# Refining a Nanobody Against a DUF7480 Domain, One Candidate at a Time

The target is the DUF7480 domain-containing protein from Franconibacter, possibly one domain of it.

Target sequence: MKGEKVCFFVANPKNYQPVFIAINPRETPMKERFFFSDKALLKVTDGQLCVPPSFYKFENGRQYIADYVLSPNGLDGGDKFTNRSVTVGFEIANGRAYFIKLNNDEY

Starting nanobody, with residues numbered sequentially along the chain: QVQLVESGGGLVQAGDSLRLSCAASGLTSSIGAMGWFRQAPGREREFVASIASSGRTLYGTDSVKGRFAISRDNAKNTMYLQMNSLKPEDTAVYYCAAASSSGYAYYYSYWGQGTQVTVSS

The structures, and every gain, loss or null result described here, are computed estimates, not measurements.

## 1. Three tyrosines in CDR3

Problem: CDR3 of the binder is rich in tyrosine. What happens if three of them change at once, with Tyr104→Phe, Tyr106→Asp and Tyr108→Met?

Solution: The trio is expected to hurt badly, and the starting design remains the best design so far. In that design, all three tyrosines form backbone-to-backbone hydrogen bonds, with target Thr87, Ser85 and Asn83 respectively. Tyr104 also packs against target Phe99 and Tyr107, and Tyr108 against Asn83 and Ser85. The candidate has no reliable modelled pose, so its contacts can't be read, nor can the blame be divided among the mutations.

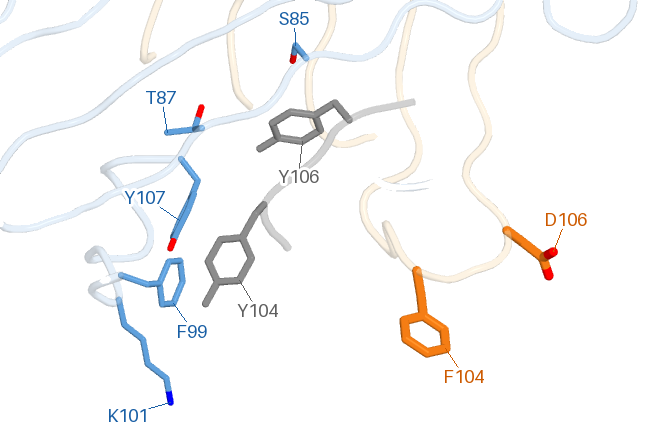
Tyr104→Phe and Tyr106→Asp laid onto the earlier design's pose, with old side chains in gray, new ones in orange and target residues Ser85, Thr87, Phe99, Lys101 and Tyr107 in blue. Only one of the repeated predictions is pictured each time, with dashes for its possible hydrogen bonds; the text counts only contacts that most of the models share.

## 2. A longer side chain in CDR2

Problem: Thr57 lies in CDR2. Does the single mutation Thr57→Met change anything?

Solution: It is expected to help, and the candidate becomes the best design so far. Thr57 has no lasting contact with the target, whereas Met57 packs against target Met30, in a loop. The likely reason is that methionine is longer and more hydrophobic than threonine, which suits a methionine neighbor. As this is the only mutation, the predicted gain belongs to it.

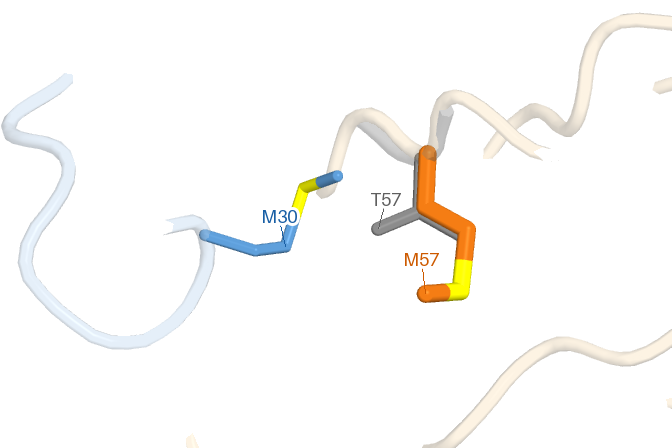
Thr57→Met, shown with target residue Met30.

## 3. One mutation in CDR2, two in CDR3

Problem: Next come Ala52→Lys in CDR2 and Tyr104→Gly and Tyr107→Gln in CDR3. Can the binder afford to give up two tyrosines?

Solution: This candidate ranks higher and is carried forward. Ala52 only grazes target Tyr107, while Lys52 packs against it and hydrogen-bonds to target Thr87. Gly104 has a backbone-to-backbone hydrogen bond with Thr87, where Tyr104 had only loose contacts in the preceding design. There are costs too: Gln107 loses Tyr107's packing on target Arg84, and binder Tyr106 no longer packs on target Tyr107. The new hydrogen bonds may outweigh these losses, but the three mutations can't be separated.

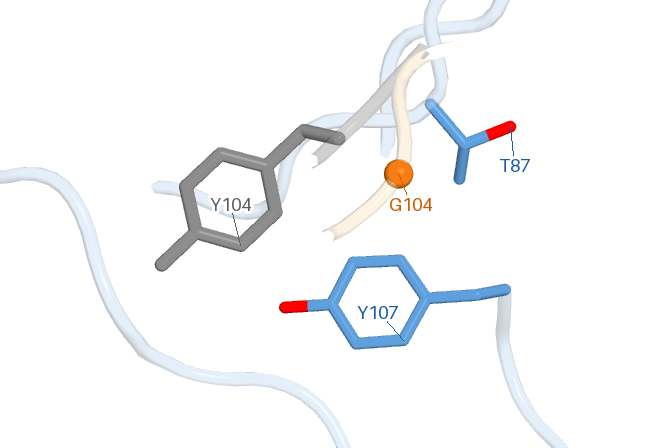
Tyr104→Gly, shown with target residues Thr87 and Tyr107.

## 4. Reshaping CDR2 and refilling position 104

Problem: Could Leu58→Ile and Tyr59→Asp in CDR2 work alongside Gly104→Leu in CDR3?

Solution: Together they are expected to hurt badly, so the best design so far is unchanged. Ile58 still packs on target Phe20 and Asp67, just as Leu58 does. Asp59 loses the light contact that Tyr59 makes with target Phe20 and Phe35, and Leu104 loses the backbone hydrogen bond with Thr87. A charged aspartate is a poor replacement beside two phenylalanines, which may contribute, but this candidate alone can't say which mutation matters most.

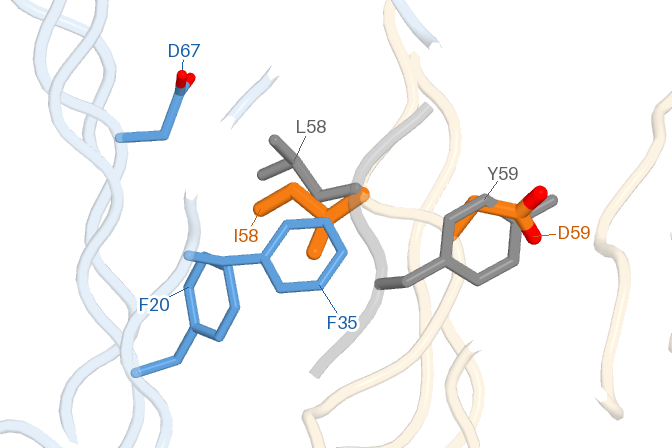
Leu58→Ile and Tyr59→Asp, shown with target residues Phe20, Phe35 and Asp67.

## 5. A side chain at position 103

Problem: Gly103, in CDR3, sits next to the glycine at 104. Is there anything to gain from Gly103→Thr?

Solution: The mutation is predicted to be neutral: the candidate ranks level with the best design so far, which is kept. Gly103 makes only slight contact with target Tyr107, and Thr103 packs against it more fully. That extra contact brings no predicted benefit, and the contacts don't explain why. It is a useful reminder that more contact need not mean a better rank.

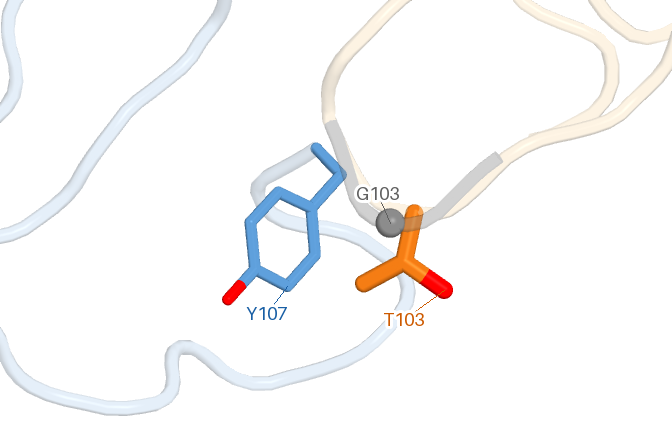
Gly103→Thr, shown with target residue Tyr107.

## 6. Two basic residues and a tyrosine

Problem: How does the interface respond to Lys52→Arg and Arg56→Gly in CDR2, combined with Tyr108→Phe in CDR3?

Solution: This candidate ranks far lower and is set aside. Arg56 does a lot in the best design so far: it forms a salt bridge with target Asp67, hydrogen-bonds to the backbone of Glu106, and packs on Met30 and Glu106, despite having target Arg33 nearby. Glycine has no side chain to do any of this, which is a plausible reason for the drop. Still, the modelled pose is unreliable and the mutations are confounded.

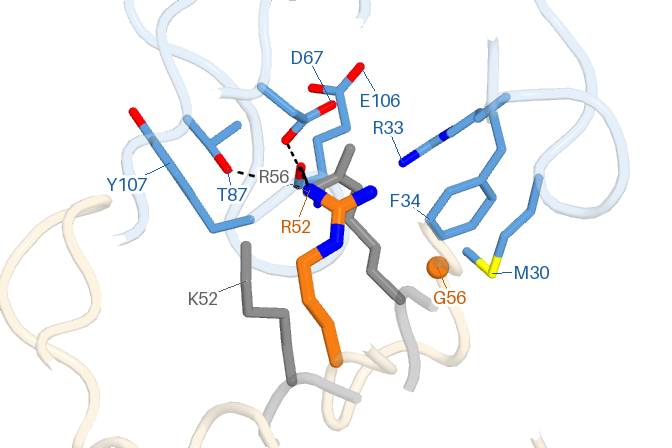
Lys52→Arg and Arg56→Gly, shown with target residues Met30, Arg33, Phe34, Asp67, Thr87, Glu106 and Tyr107.

## 7. Position 106 on its own

Problem: Tyr106 sits in the middle of CDR3. Will a smaller polar residue do, as in Tyr106→Asn?

Solution: No: this single mutation is expected to hurt badly, and the best design so far stands. The backbone-to-backbone hydrogen bond with target Ser85 survives in Asn106, but Tyr106's packing on Ser85 disappears. Asparagine is smaller and not aromatic, so the lost packing probably matters. Keeping the backbone bond is evidently not enough in this model.

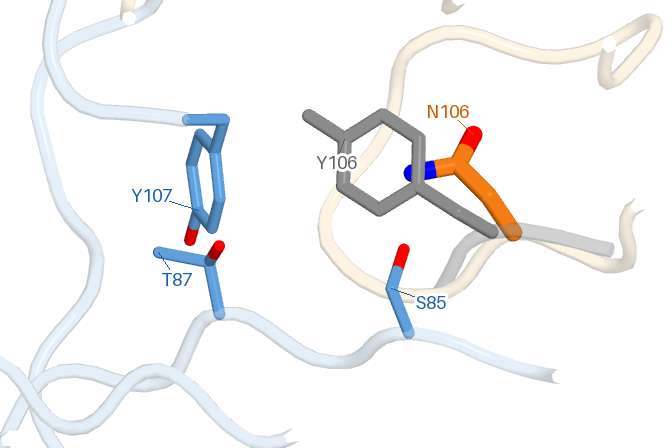
Tyr106→Asn, shown with target residues Ser85, Thr87 and Tyr107.

## 8. Position 104 on its own

Problem: Leucine at 104 appeared earlier among other mutations. What does Gly104→Leu do by itself?

Solution: Alone, it is predicted to be strongly harmful, and glycine stays. Leu104 packs on target Tyr107 but loses the backbone-to-backbone hydrogen bond with Thr87 that Gly104 makes. The bulk of leucine may be what costs the design that bond. The result also sheds light on the earlier trio, since this mutation is enough for a large predicted loss without the two changes in CDR2.

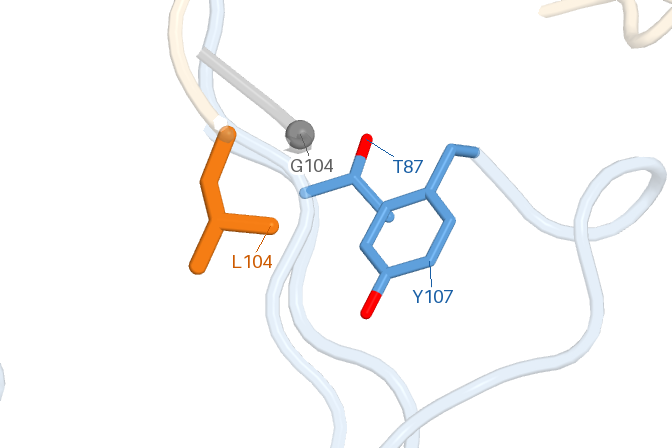
Gly104→Leu, shown with target residues Thr87 and Tyr107.

## 9. Swapping charge in CDR2

Problem: Arg56→Asn removes a positive charge, Leu58→Glu adds a negative one, and Gly104→Pro alters CDR3. Can the interface absorb all three?

Solution: The candidate ranks far lower, leaving the best design so far in place. Asn56 keeps contact with target Met30 and hydrogen-bonds to Arg33, but the salt bridge with Asp67 is gone. Glu58 gains a hydrogen bond to Ser85, yet puts a negative charge close to Asp67, a likely source of repulsion. Pro104 keeps the backbone bond with Thr87. Framework contacts also slip: Phe37 leaves Val69 and Trp111 leaves Asn83. No single mutation can be blamed.

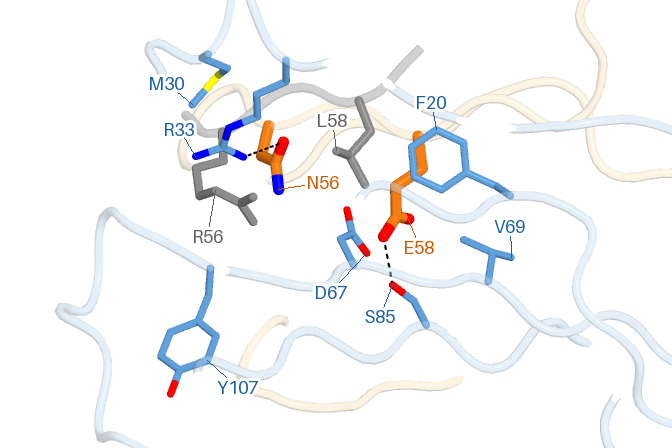
Arg56→Asn and Leu58→Glu, shown with target residues Phe20, Met30, Arg33, Asp67, Val69, Ser85 and Tyr107.

## 10. A greasier CDR2

Problem: Suppose CDR2 turns more hydrophobic through Lys52→Ile, Arg56→Phe and Met57→Trp. Does the target welcome it?

Solution: The combination is expected to hurt badly and goes no further. It removes both positive charges, and with them Lys52's hydrogen bond to target Thr87 and Arg56's salt bridge with Asp67. Neither isoleucine nor phenylalanine can replace a charged partner for Asp67, which probably counts against the candidate. Its pose is too uncertain to show what Trp57 does near Met30.

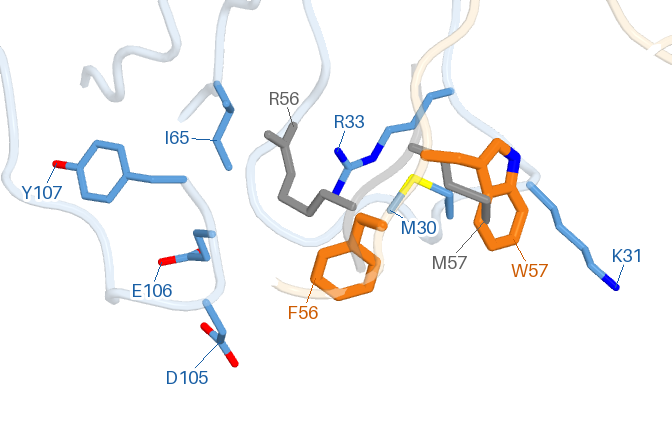
Arg56→Phe and Met57→Trp laid onto the earlier design's pose, with target residues Met30, Lys31, Arg33, Ile65, Asp105, Glu106 and Tyr107.

## 11. Size changes across two loops

Problem: Leu58→Ala shrinks a CDR2 side chain, while Tyr106→Pro and Tyr108→Trp alter CDR3. What is the combined effect?

Solution: A large predicted loss, so the best design so far remains. Leu58 packs on target Phe20 and Asp67, and alanine offers much less surface for that. Tyr106 and Tyr108 pair through their backbones with Ser85 and Asn83 and pack on the same residues. With no dependable pose for the candidate, which of these contacts fail is unknown, as is each mutation's share.

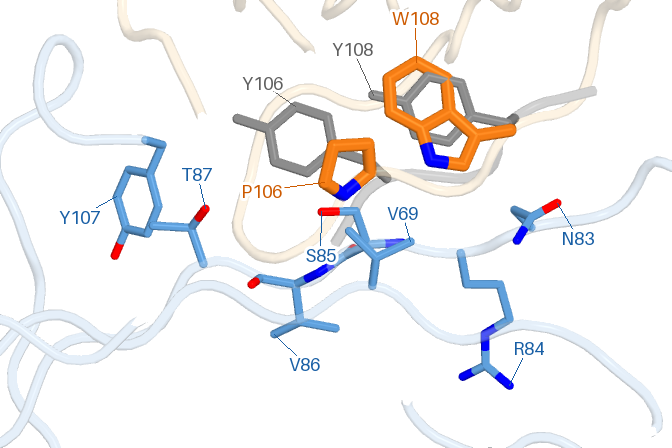
Tyr106→Pro and Tyr108→Trp laid onto the earlier design's pose, with target residues Val69, Asn83, Arg84, Ser85, Val86, Thr87 and Tyr107.

## 12. Gentler replacements in CDR3

Problem: Do milder mutations fare differently, with Gly104→Ser, Tyr106→Leu and Tyr108→Phe?

Solution: They don't; the candidate ranks far lower. What stands out is how much survives: all three backbone-to-backbone hydrogen bonds, with target Thr87, Ser85 and Asn83, remain, and Phe108 still packs on Asn83. Ser104 and Arg56 even gain packing on Tyr107. The visible loss is Tyr106's packing on Ser85, as with asparagine there. Leucine lacks the aromatic ring, a possible reason, though the other two mutations may contribute.

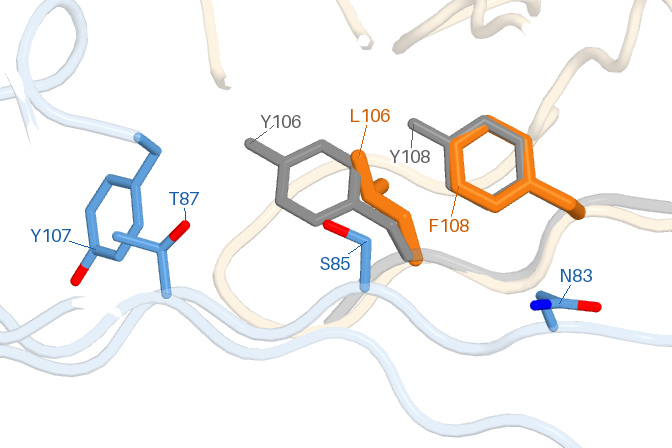
Tyr106→Leu and Tyr108→Phe, shown with target residues Asn83, Ser85, Thr87 and Tyr107.

## 13. Three neighbors in CDR2

Problem: Gly55→Ser, Leu58→Val and Tyr59→His all fall within a short stretch of CDR2. Can it tolerate them?

Solution: It can, and more: the trio is expected to help, and this candidate becomes the best design so far. Yet the local contacts hardly move. Val58 packs on target Phe20 and Asp67 as Leu58 does, Ser55 stays at the edge of Met30, and His59 keeps a light touch on Phe20 while losing Phe35. Valine preserves a hydrophobic side chain at 58, but the contacts don't explain the improvement or show which mutation drives it.

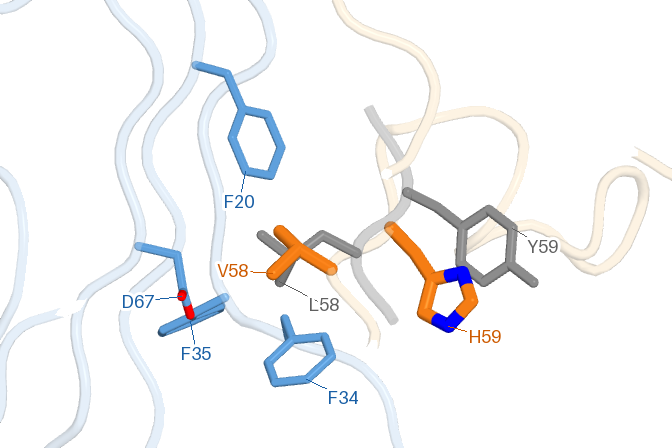
Leu58→Val and Tyr59→His, shown with target residues Phe20, Phe34, Phe35 and Asp67.

## 14. Three more changes in CDR2

Problem: What follows from Lys52→Arg, Ser54→Ile and Val58→Pro, again all in CDR2?

Solution: A steep predicted decline, and the best design so far is retained. There, Ser54 packs on target Asp105 and hydrogen-bonds to the backbone of Tyr107. Isoleucine's side chain can't form hydrogen bonds, so that link must go, a plausible part of the loss. Lys52 packs on Tyr107, and Val58 on Phe20 and Asp67, but the candidate's pose is too unsure to tell what replaces them.

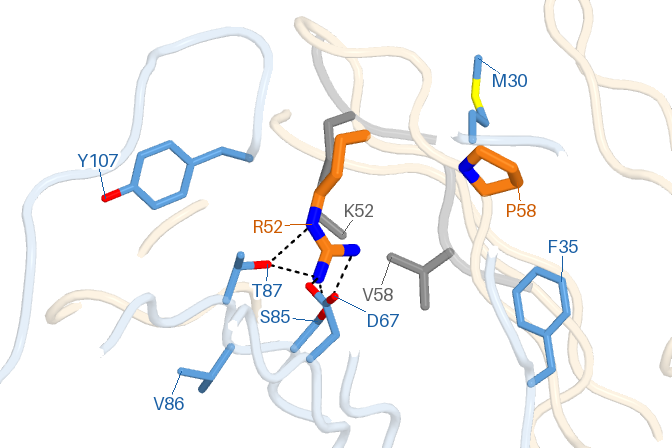
Lys52→Arg and Val58→Pro, shown with target residues Met30, Phe35, Asp67, Ser85, Val86, Thr87 and Tyr107.

## 15. Histidine for arginine

Problem: Can histidine stand in for arginine? Arg56→His is joined by Ser55→Ala in CDR2 and Tyr106→Glu in CDR3.

Solution: The candidate ranks far lower and is dropped. His56 hydrogen-bonds to target Asp67 and packs on Tyr107, but loses the salt bridge and the bond to Glu106's backbone. Glu106 of the binder keeps the backbone pairing with Ser85 and adds a side-chain hydrogen bond, but not tyrosine's packing. Ala55 still skirts Met30. Weaker charge pairing at 56 may contribute, though the mutations are not isolated.

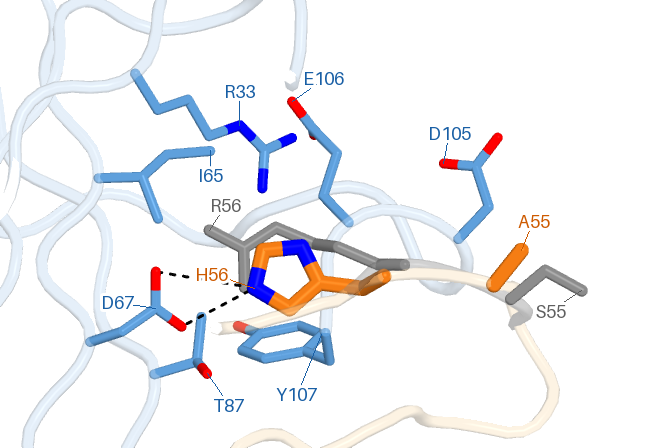
Ser55→Ala and Arg56→His, shown with target residues Arg33, Ile65, Asp67, Thr87, Asp105, Glu106 and Tyr107.

## 16. Removing hydroxyls from CDR3

Problem: Ala105→Ser adds a hydroxyl, while Tyr106→Phe and Tyr108→Leu each remove one. Is that a fair trade?

Solution: Not according to the prediction, which puts the candidate far below the best design so far. Phe106 keeps the aromatic ring, and Leu108 keeps only hydrophobic character. Losing two polar hydroxyls may matter, but the pose is unreliable, so the fate of the contacts with target Ser85 and Asn83 is unclear. The three effects can't be disentangled.

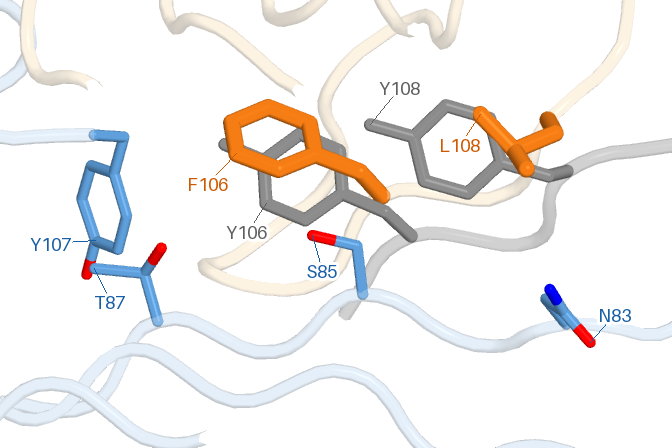
Tyr106→Phe and Tyr108→Leu, shown with target residues Asn83, Ser85, Thr87 and Tyr107.

## 17. Position 56 on its own

Problem: Glycine at 56 came up earlier in a trio. What does Arg56→Gly do alone?

Solution: By itself it is expected to hurt badly, and the best design so far is kept. Arg56 forms the salt bridge with target Asp67, hydrogen-bonds to the backbone of Glu106 and packs on Glu106. Glycine can do none of this through a side chain, the likeliest reason for the fall, even though the candidate's own pose is uncertain.

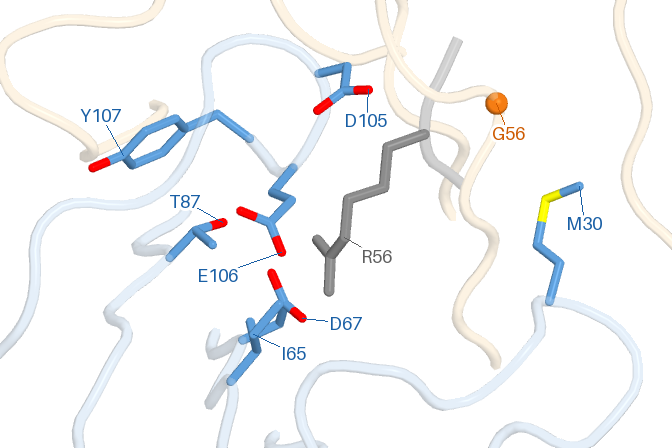
Arg56→Gly, shown with target residues Met30, Ile65, Asp67, Thr87, Asp105, Glu106 and Tyr107.

## The final design

The overall best is the candidate from section 13. It carries Ala52→Lys, Gly55→Ser, Thr57→Met, Leu58→Val, Tyr59→His, Tyr104→Gly and Tyr107→Gln, and is predicted to rank far above the start.

Final nanobody: QVQLVESGGGLVQAGDSLRLSCAASGLTSSIGAMGWFRQAPGREREFVASIKSSSRMVHGTDSVKGRFAISRDNAKNTMYLQMNSLKPEDTAVYYCAAASSSGGAYQYSYWGQGTQVTVSS

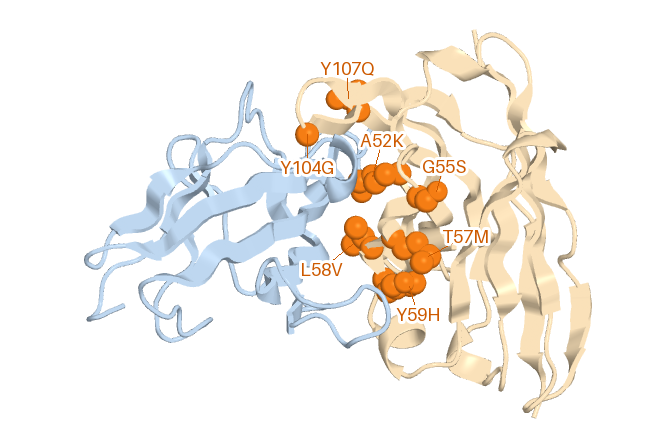
The whole final complex, with the target in pale blue, the binder in pale orange and the side chains that differ from the start as orange spheres.

## What this target wants from a binder

The predictions favor an arginine at binder position 56, facing target Asp67 and Glu106. Glycine fails there alone; asparagine, phenylalanine and histidine fail only in company, so the case against them is weaker.

In CDR3, they favor tyrosine at 106. Asparagine alone is costly even with the backbone bond to Ser85 intact, and no replacement tried there ranks well. Tyr108 also looks worth keeping beside Asn83, though it was never tested alone. Position 104 favors glycine over leucine; proline and serine kept its bond to Thr87 but sat in failing trios. Position 103 tolerates threonine.

In CDR2, methionine at 57 suits target Met30. Position 58, against Phe20 and Asp67, seems to want a mid-sized hydrophobic side chain such as leucine or valine, and an acidic one looks risky beside Asp67. Lysine at 52 and serine at 54 accompany the better designs, but their separate contributions are unknown.

Above all, the predictions advise against trading away Arg56 or Tyr106, and against judging a mutation by contacts alone: several candidates keep or gain contacts and still rank far lower.